# Reshaping a nanobody against Geobacter FlgN

Target, the flagellar protein FlgN from Geobacter: MSMTLGDLLVDAERQSSLLLQEAEKLLRDLDIIADDELAQLLARRQEIVDWFQNFDVRLYDCMDGSPDAQAAVAKFRICQKETMERILEIDAMTVALAKGRLASIGDALAACAKEAKVLSAYGETVGGTRRHRLDSVL

Starting binder, a 115-residue nanobody: QVQLQESGGGLVQAGGSLRLSCAVSGISVSRLASYWYRQAPGKQRELVAIILRPGNTAYADSAKGRFTISRDNTKNTVYLQMDNLKPEDTAVYYCNARDPDGDYWGQGTQVTVSS

Backbone model:
């Protein structure tokens, strides 16, 4: 049995709402989310993205060409664009927070490597005749 | 028991500034991810700014360049500095904070920006 245009649009709106909820949840929980819950969240997001695969073809197959059908699709596309723009903004915030955390870890590791280099330079200075690279330590 | 209390709202002319405060009791603010939300009449509540436990921050597009979230561990308080305010910023502003055990909300503070 063929899916009606109305049924397809309702399903698409539900999928978009779920994707927004998942984006909001990740942003709010980023600092505390457990690894297994993160993996499940990303898998649910992927399922929603996969649901939209070939959506334009399915939409075209449901349309009867009437003005009412065209108006319903036009309204749907406006709401969908708004929802997707919100998701993109939320995801950009999530990425910014994640990158900030990664940069902080990188700074800490660089500080550890600098300290190890200082200790190595003391060993070389005591035992070696090299004169050229104290300027790379500190 | 963890409690959040907002203050600093009020009436301000467009172009003005306000600083909102969220006083935290029952837990150190350094152990919380903290958030500011706002809700204008007839609108859905929207996230404005985030500060995570390590101190990194993010902002909604409507707030970038004008609003700054910060945290003072000594006063156990989260702040939202709001500059160059616009009538569109009129809303109830809510402090929200989270840890693994809970999701904590303040009662909100009204910000009204006149044109």
């Amino acid at each position: 049995m063929s899916m009606t245009l109305g049924d397809l649009l309702v399903d698409a709106e539900r999928q978009s709402s779920l994707l927004l909820q998942e984006a909001e949840k990740l942003l709010r929980d980023l600092d505390i989310i457990a690894d297994d819950e993160l993996a499940q969240l990303l898998a649910r997001r992927q399922e929603i993205v996969d649901w939209f695969q070939n959506f334009d073809v399915r939409l075209y197959d449901c349309m009867d060409g009437s003005p009412d059908a065209q108006a319903a699709v036009a309204k749907f596309r406006i709401c969908q664009k708004e929802t997707m723009e919100r998701i993109l903004e939320i995801d950009a915030m999530t990425v910014a927070l994640a990158k900030g955390r990664l940069a902080s870890i990188g700074d800490a590791l660089a500080a550890c490597a600098k300290e190890a280099k200082v200790l190595s330079a003391y060993g070389e200075t005591v035992g070696g005749t090299r004169r050229h690279r104290l300027d790379s330590v500190l | 028991q963890v409690q959040l209390q907002e203050s600093g709202g009020g009436l301000v002319q467009a172009g003005g500034s306000l600083r909102l405060s969220c006083a935290v009791s029952g837990i150190s603010v350094s152990r919380l991810a903290s958030y500011w939300y706002r809700q204008a009449p007839g609108k859905q509540r929207e996230l404005v700014a985030i500060i995570l436990r390590p101190g990194n921050t993010a902002y909604a597009d409507s707030a970038k360049g004008r609003f700054t979230i910060s945290r003072d561990n000594t006063k156990n308080t989260v702040y939202l500095q709001m500059d160059n305010l616009k009538p569109e910023d009129t809303a109830v502003y809510y402090c929200n904070a989270r840890d693994p055990d809970g999701d904590y909300w303040g009662q909100g503070t009204q910000v009204t920006v006149s044109s």

The site is mostly helical. Target Leu27, Met93 and Leu97 offer a hydrophobic surface, while target Arg28, Asp29, Asp31, Arg86, Glu89 and Arg101 supply charges. The nanobody meets them with its three CDR loops and part of its framework. Numbering is sequential along each chain and follows no antibody scheme.

All structures and effects here come from computation, with no experimental measurement. Each mutant is made from the best design so far, called the baseline, and compared with it.

## Mutant 1

Q: Binder Tyr59, in CDR2, only grazes target Met93. What does Tyr59 to Val do?

A: It is predicted to be tolerated, and the baseline stays. Valine grazes Met93 too, suggesting that the aromatic ring adds little.

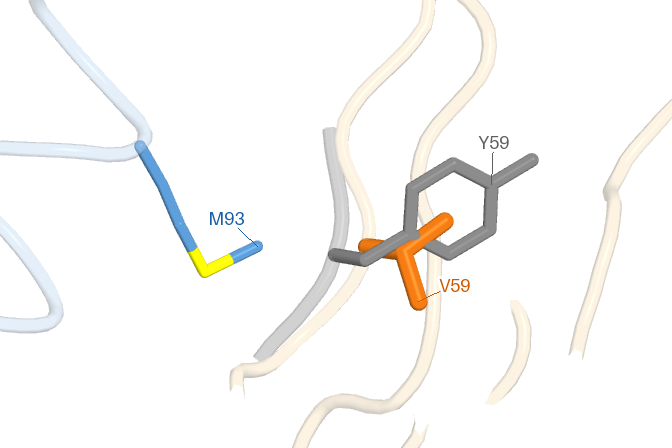
Tyr59 to Val beside target Met93, with the old side chain gray, the new one orange and the target blue. The close-ups each come from a single predicted structure, whose polar contacts are dashed; the text follows the consensus of the predictions, so the two can differ.

## Mutant 2

Q: In CDR3, binder Asn96 hydrogen-bonds to target Arg28, and binder Asp103 forms a salt bridge with it. What follows from combining Asn96 to Leu, Asp103 to Lys and Tyr59 to Ile?

A: The mutant ranks far worse and has no reliable modelled pose. Removing two polar partners of Arg28 and adding a positive charge nearby is a plausible cause, though the substitutions are not separated here.

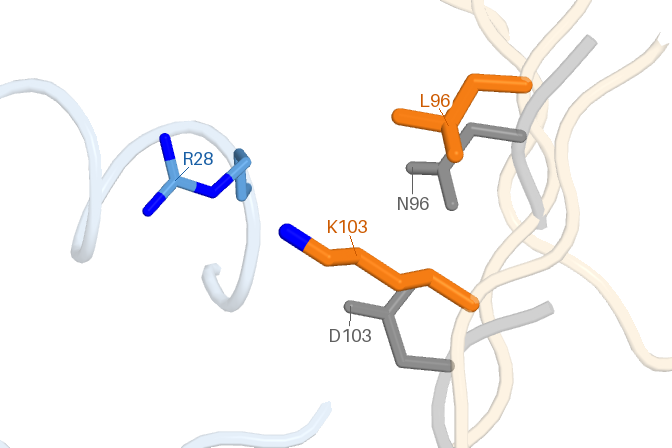
Asp103 to Lys and Asn96 to Leu near target Arg28.

## Mutant 3

Q: Binder Ser34 has no steady contact, Leu52 rests against target Asp31 and Leu97, and binder Arg53 holds Asp31 through hydrogen bonds and a salt bridge. How do Ser34 to Val, Leu52 to Phe and Arg53 to Thr fare together?

A: They are computed to be strongly unfavorable, leaving the binder's placement uncertain. Extra bulk or the missing arginine may disrupt CDR2, but no single substitution can be blamed.

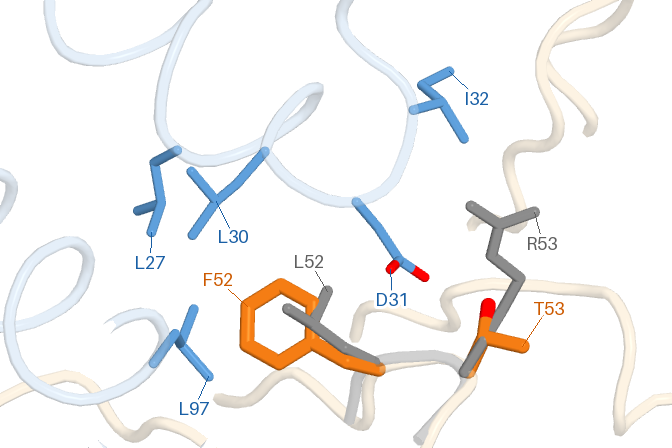
Leu52 to Phe and Arg53 to Thr, overlaid on the earlier pose near target Asp31, Ile32 and Leu97.

## Mutant 4

Q: Binder Ala58, in CDR2, lies against target Met93 and Leu97. What is the effect of Ala58 to Tyr?

A: The modelled interface deteriorates sharply, and no dependable pose emerges. A space that suits a methyl group probably cannot take an aromatic ring.

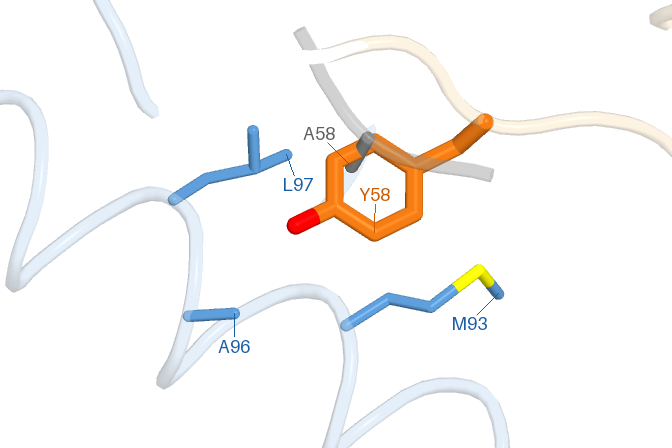
Ala58 to Tyr with target Met93, Ala96 and Leu97.

## Mutant 5

Q: Binder Tyr59 still brushes target Met93. What does Tyr59 to Ile do alone?

A: It ranks about the same and is not kept. Isoleucine retains the faint contact, while binder Leu47 loses its packing with Met93. This points to the CDR3 substitutions as the likely trouble in mutant 2.

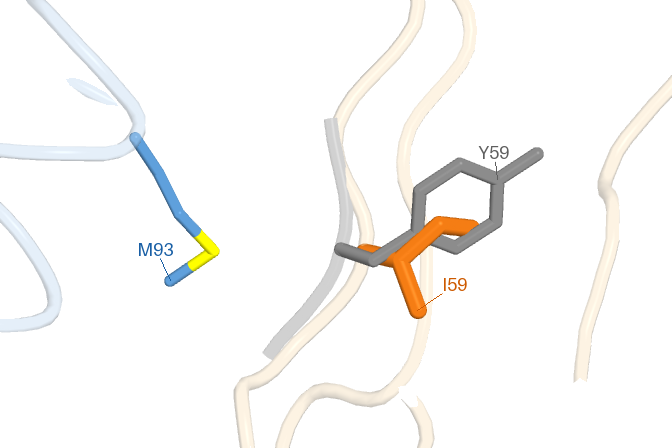
Tyr59 to Ile beside target Met93.

## Mutant 6

Q: Binder Tyr35, in CDR1, leans on target Arg28 and hydrogen-bonds to its backbone. How does Tyr35 to Pro compare?

A: It is computed to be favorable and becomes the baseline. Proline hardly reaches Arg28, but binder Ile50 shifts its packing from target Leu97 to Arg28, and binder Glu46 meets target Arg86, near the like-charged Glu89. Binder Arg53 and Asn56 each lose a hydrogen bond to the target backbone. The smaller residue may let the surfaces settle into a better overall fit.

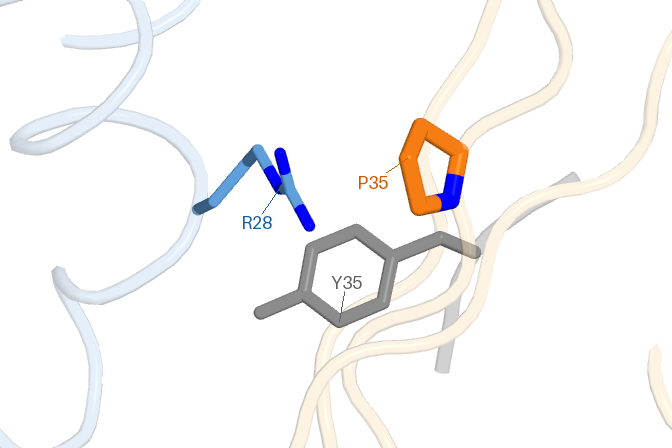
Tyr35 to Pro beside target Arg28.

## Mutant 7

Q: Binder Ile50, in CDR2, now sits against target Leu27 and Arg28. What happens with Ile50 to Ala?

A: The substitution is predicted to be severely damaging, and the complex cannot be modelled with confidence. Alanine is probably too short to supply the same hydrophobic packing.

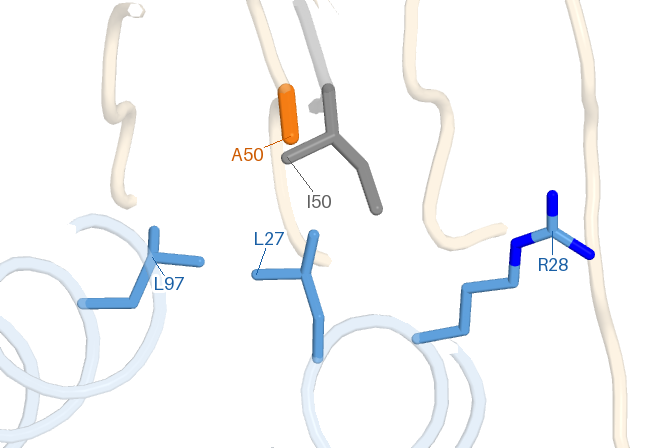
Ile50 to Ala with target Leu27, Arg28 and Leu97.

## Mutant 8

Q: Binder Ala33, in CDR1, makes marginal contact with target Arg28. How does Ala33 to Lys fare?

A: It is far inferior by the score, with no trustworthy pose. Although target Asp29 and Asp31 are nearby, a long, positive side chain may crowd the site or repel Arg28.

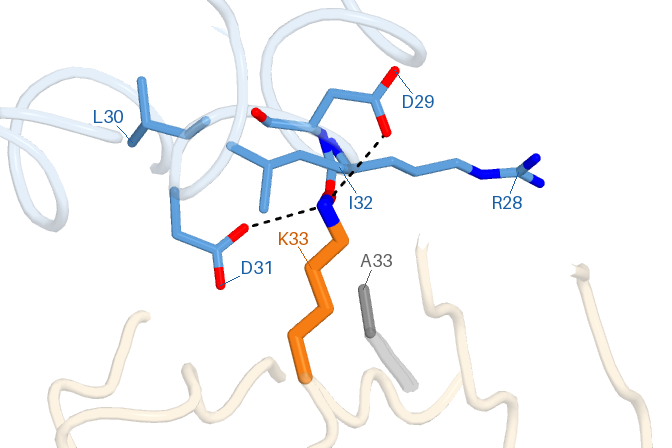
Ala33 to Lys near target Arg28 through Ile32.

## Mutant 9

Q: Binder Ala58 contacts target Met93 and Leu97. What does Ala58 to Ser do?

A: It is predicted to be tolerated, and the baseline keeps alanine. Serine preserves both contacts and adds a hydrogen bond to the Met93 backbone. Set beside the tyrosine result, this suggests that small size matters most here.

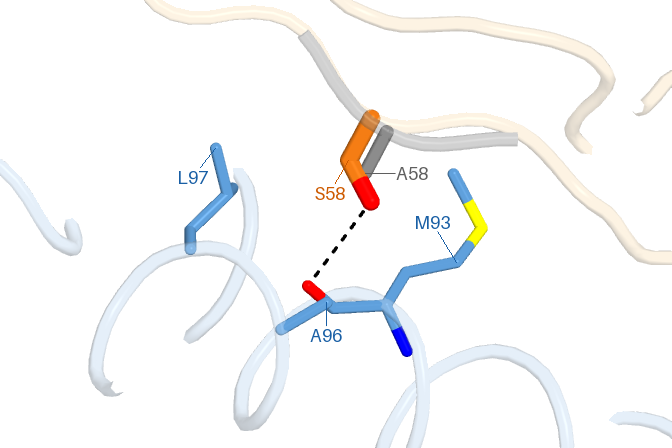
Ala58 to Ser with target Met93, Ala96 and Leu97.

## Mutant 10

Q: Binder Ala33 and Pro35 only skim target Arg28, and binder Gly102 has no steady contact. What follows from Ala33 to Ser, Pro35 to Tyr and Gly102 to Asp?

A: The mutant ranks worse. Ser33 hydrogen-bonds to target Asp31, Tyr35 recovers its Arg28 contacts, and Asp102 finds no steady partner. Binder Ile50 returns from Arg28 to target Leu97, and binder Glu46 leaves target Arg86. Undoing mutant 6 may outweigh the added hydrogen bonds, though the other substitutions could contribute.

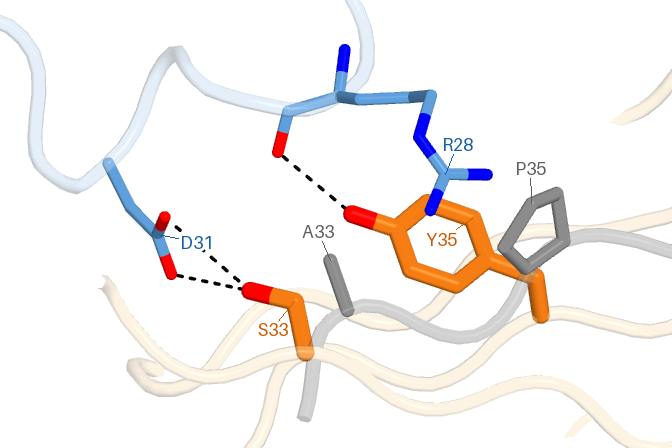
Pro35 to Tyr and Ala33 to Ser near target Arg28 and Asp31.

## Mutant 11

Q: Binder Arg53 touches target Asp31 and Ile32, with a salt bridge and a backbone hydrogen bond to the aspartate. How does Arg53 to Tyr compare?

A: It is computed to be highly unfavorable, and its pose is unresolved. A rigid, neutral ring probably cannot replace a flexible, positive side chain beside this acidic stretch.

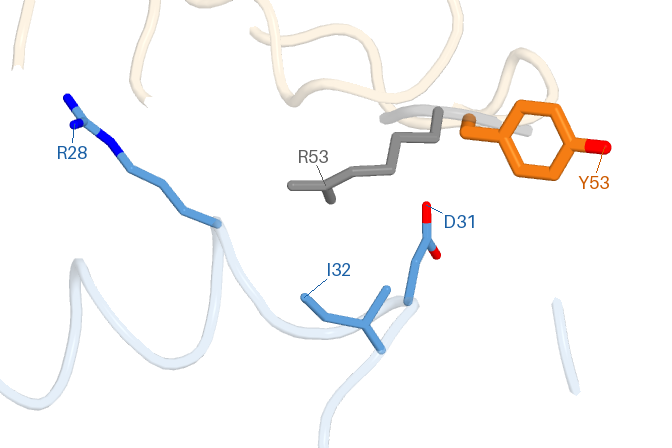
Arg53 to Tyr with target Arg28, Asp31 and Ile32.

## Mutant 12

Q: Binder Tyr59 remains in light contact with target Met93. What does removing its hydroxyl, through Tyr59 to Phe, do?

A: The ranking is essentially unchanged, so the baseline stands. Phenylalanine grazes Met93, and binder Glu46 loses its packing with target Arg86. Position 59 appears indifferent among the side chains tried.

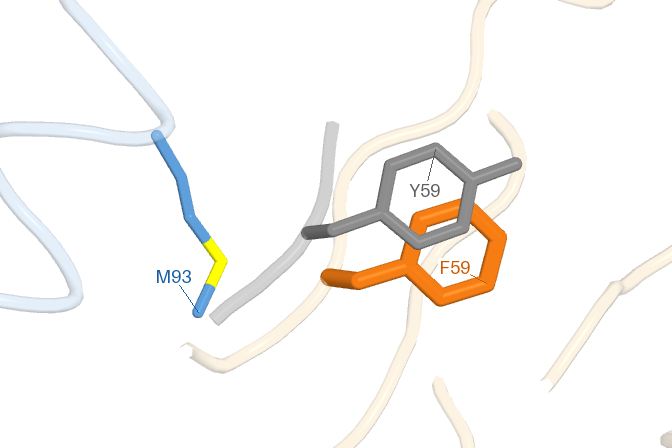
Tyr59 to Phe beside target Met93.

## Mutant 13

Q: Binder Pro54, in CDR2, rests on target Asp31. What is the effect of Pro54 to Glu?

A: The mutant is about level by the score and is not adopted. Glutamate contacts both Asp31 and target Arg101, forming a salt bridge with the latter. Repulsion from Asp31 may cancel that gain.

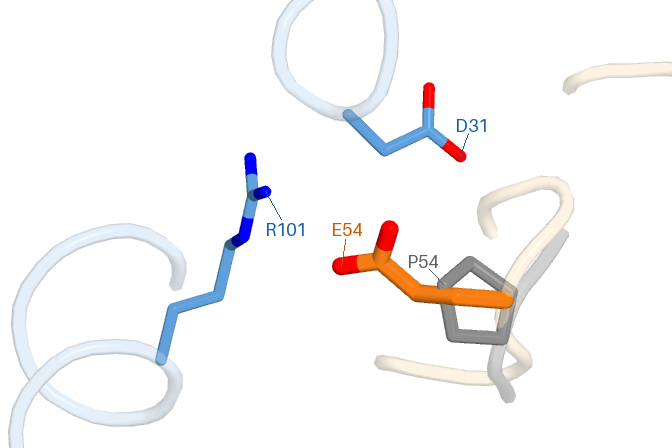
Pro54 to Glu with target Asp31 and Arg101.

## Mutant 14

Q: Binder Asp103 pairs its charge with target Arg28. How does Asp103 to Asn fare?

A: The modelled interface deteriorates greatly, leaving no credible pose. Asparagine is similar in size but neutral, so the negative charge seems important, consistent with mutant 2.

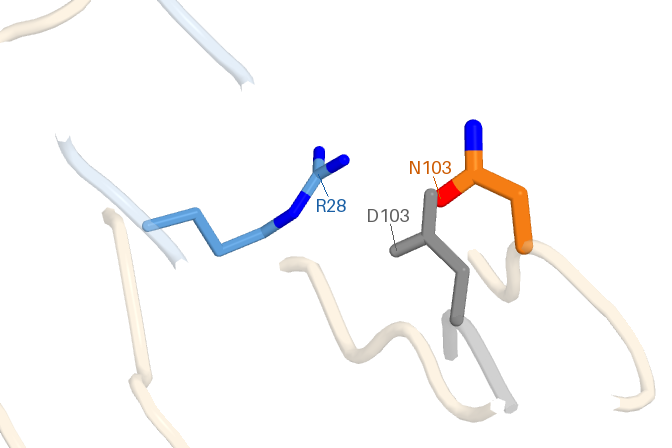
Asp103 to Asn beside target Arg28.

## Mutant 15

Q: Binder Pro100, in CDR3, just reaches target Ile32. What happens with Pro100 to Glu?

A: It is predicted to be advantageous and joins the baseline. Glu100 makes no steady contact. Binder Leu47 loses its packing with target Leu27, and binder Arg98 and Asp103 lose their salt bridges to target Asp29 and Arg28, respectively. The contacts do not explain the gain, and they caution against crediting the value of Asp103 to its salt bridge alone.

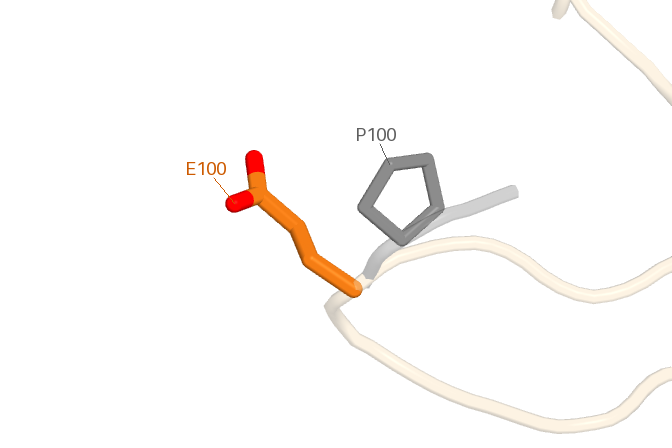
Pro100 to Glu, with the old binder laid onto the new pose and no target residue close enough to draw.

## Mutant 16

Q: Binder Ser28 has no steady contact, Pro54 lies against target Asp31, and binder Asn56 grazes target Leu97. What follows from Ser28 to Thr, Pro54 to Lys and Asn56 to Gln?

A: The modelled interface improves, and all three are kept. Lys54 contacts Asp31 and hydrogen-bonds to it through its own backbone, Gln56 rests against target Arg101, and Thr28 has no steady partner. Binder Tyr37 gains hydrogen bonds to target Glu24 and Arg28, while binder Arg53 loses its packing and salt bridge with Asp31. A positive charge near Asp31 and glutamine's longer reach may help, but neither is tested alone.

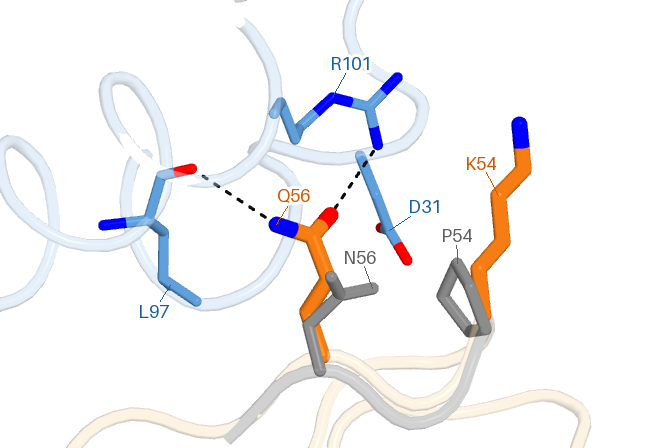
Pro54 to Lys and Asn56 to Gln with target Asp31, Leu97 and Arg101.

## What this target wants

Mutant 16 is the best design and ranks far better than the start, with a moderately confident predicted interface. It carries Ser28 to Thr, Tyr35 to Pro, Pro54 to Lys, Asn56 to Gln and Pro100 to Glu.

Final sequence: QVQLQESGGGLVQAGGSLRLSCAVSGITVSRLASPWYRQAPGKQRELVAIILRKGQTAYADSAKGRFTISRDNTKNTVYLQMDNLKPEDTAVYYCNARDEDGDYWGQGTQVTVSS

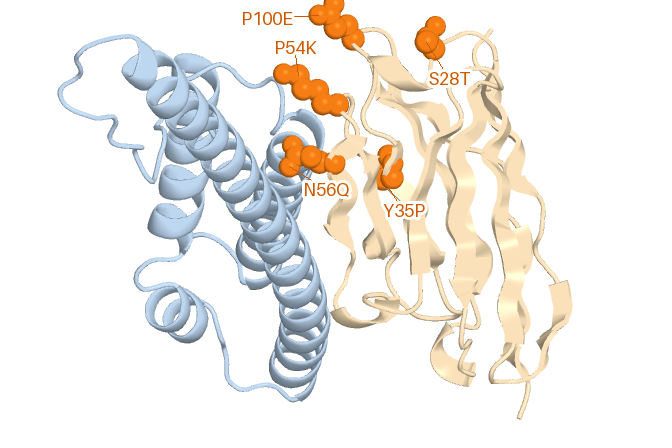
The final complex, with the target pale blue, the binder pale orange and side chains that differ from the start as orange spheres.

The predictions favor a binder built around target Arg28, with packing from binder Ala33, Ile50 and Leu52 and hydrogen bonds from Tyr37 and Asn96. They prefer proline to tyrosine at binder position 35 and an acidic residue at 103. Glutamate at 100 is also favored, for reasons the contacts leave open.

Against target Leu27, Met93 and Leu97, they favor side chains of matched size: a substantial hydrophobic residue at binder position 50 and a small one at 58, supported by Leu47 and Leu52. Near target Asp29 and Asp31, they favor keeping binder Arg53, whose final salt bridge is with Asp29. Lys54 and Gln56 are supported only as a set with Thr28, and position 59 accepts several hydrophobic residues.

The changes to avoid, by these predictions, are bulk at 58, lysine at 33, shrinking Ile50, and removing the charge at 53 or 103. An added hydrogen bond or salt bridge does not by itself make a design rank better.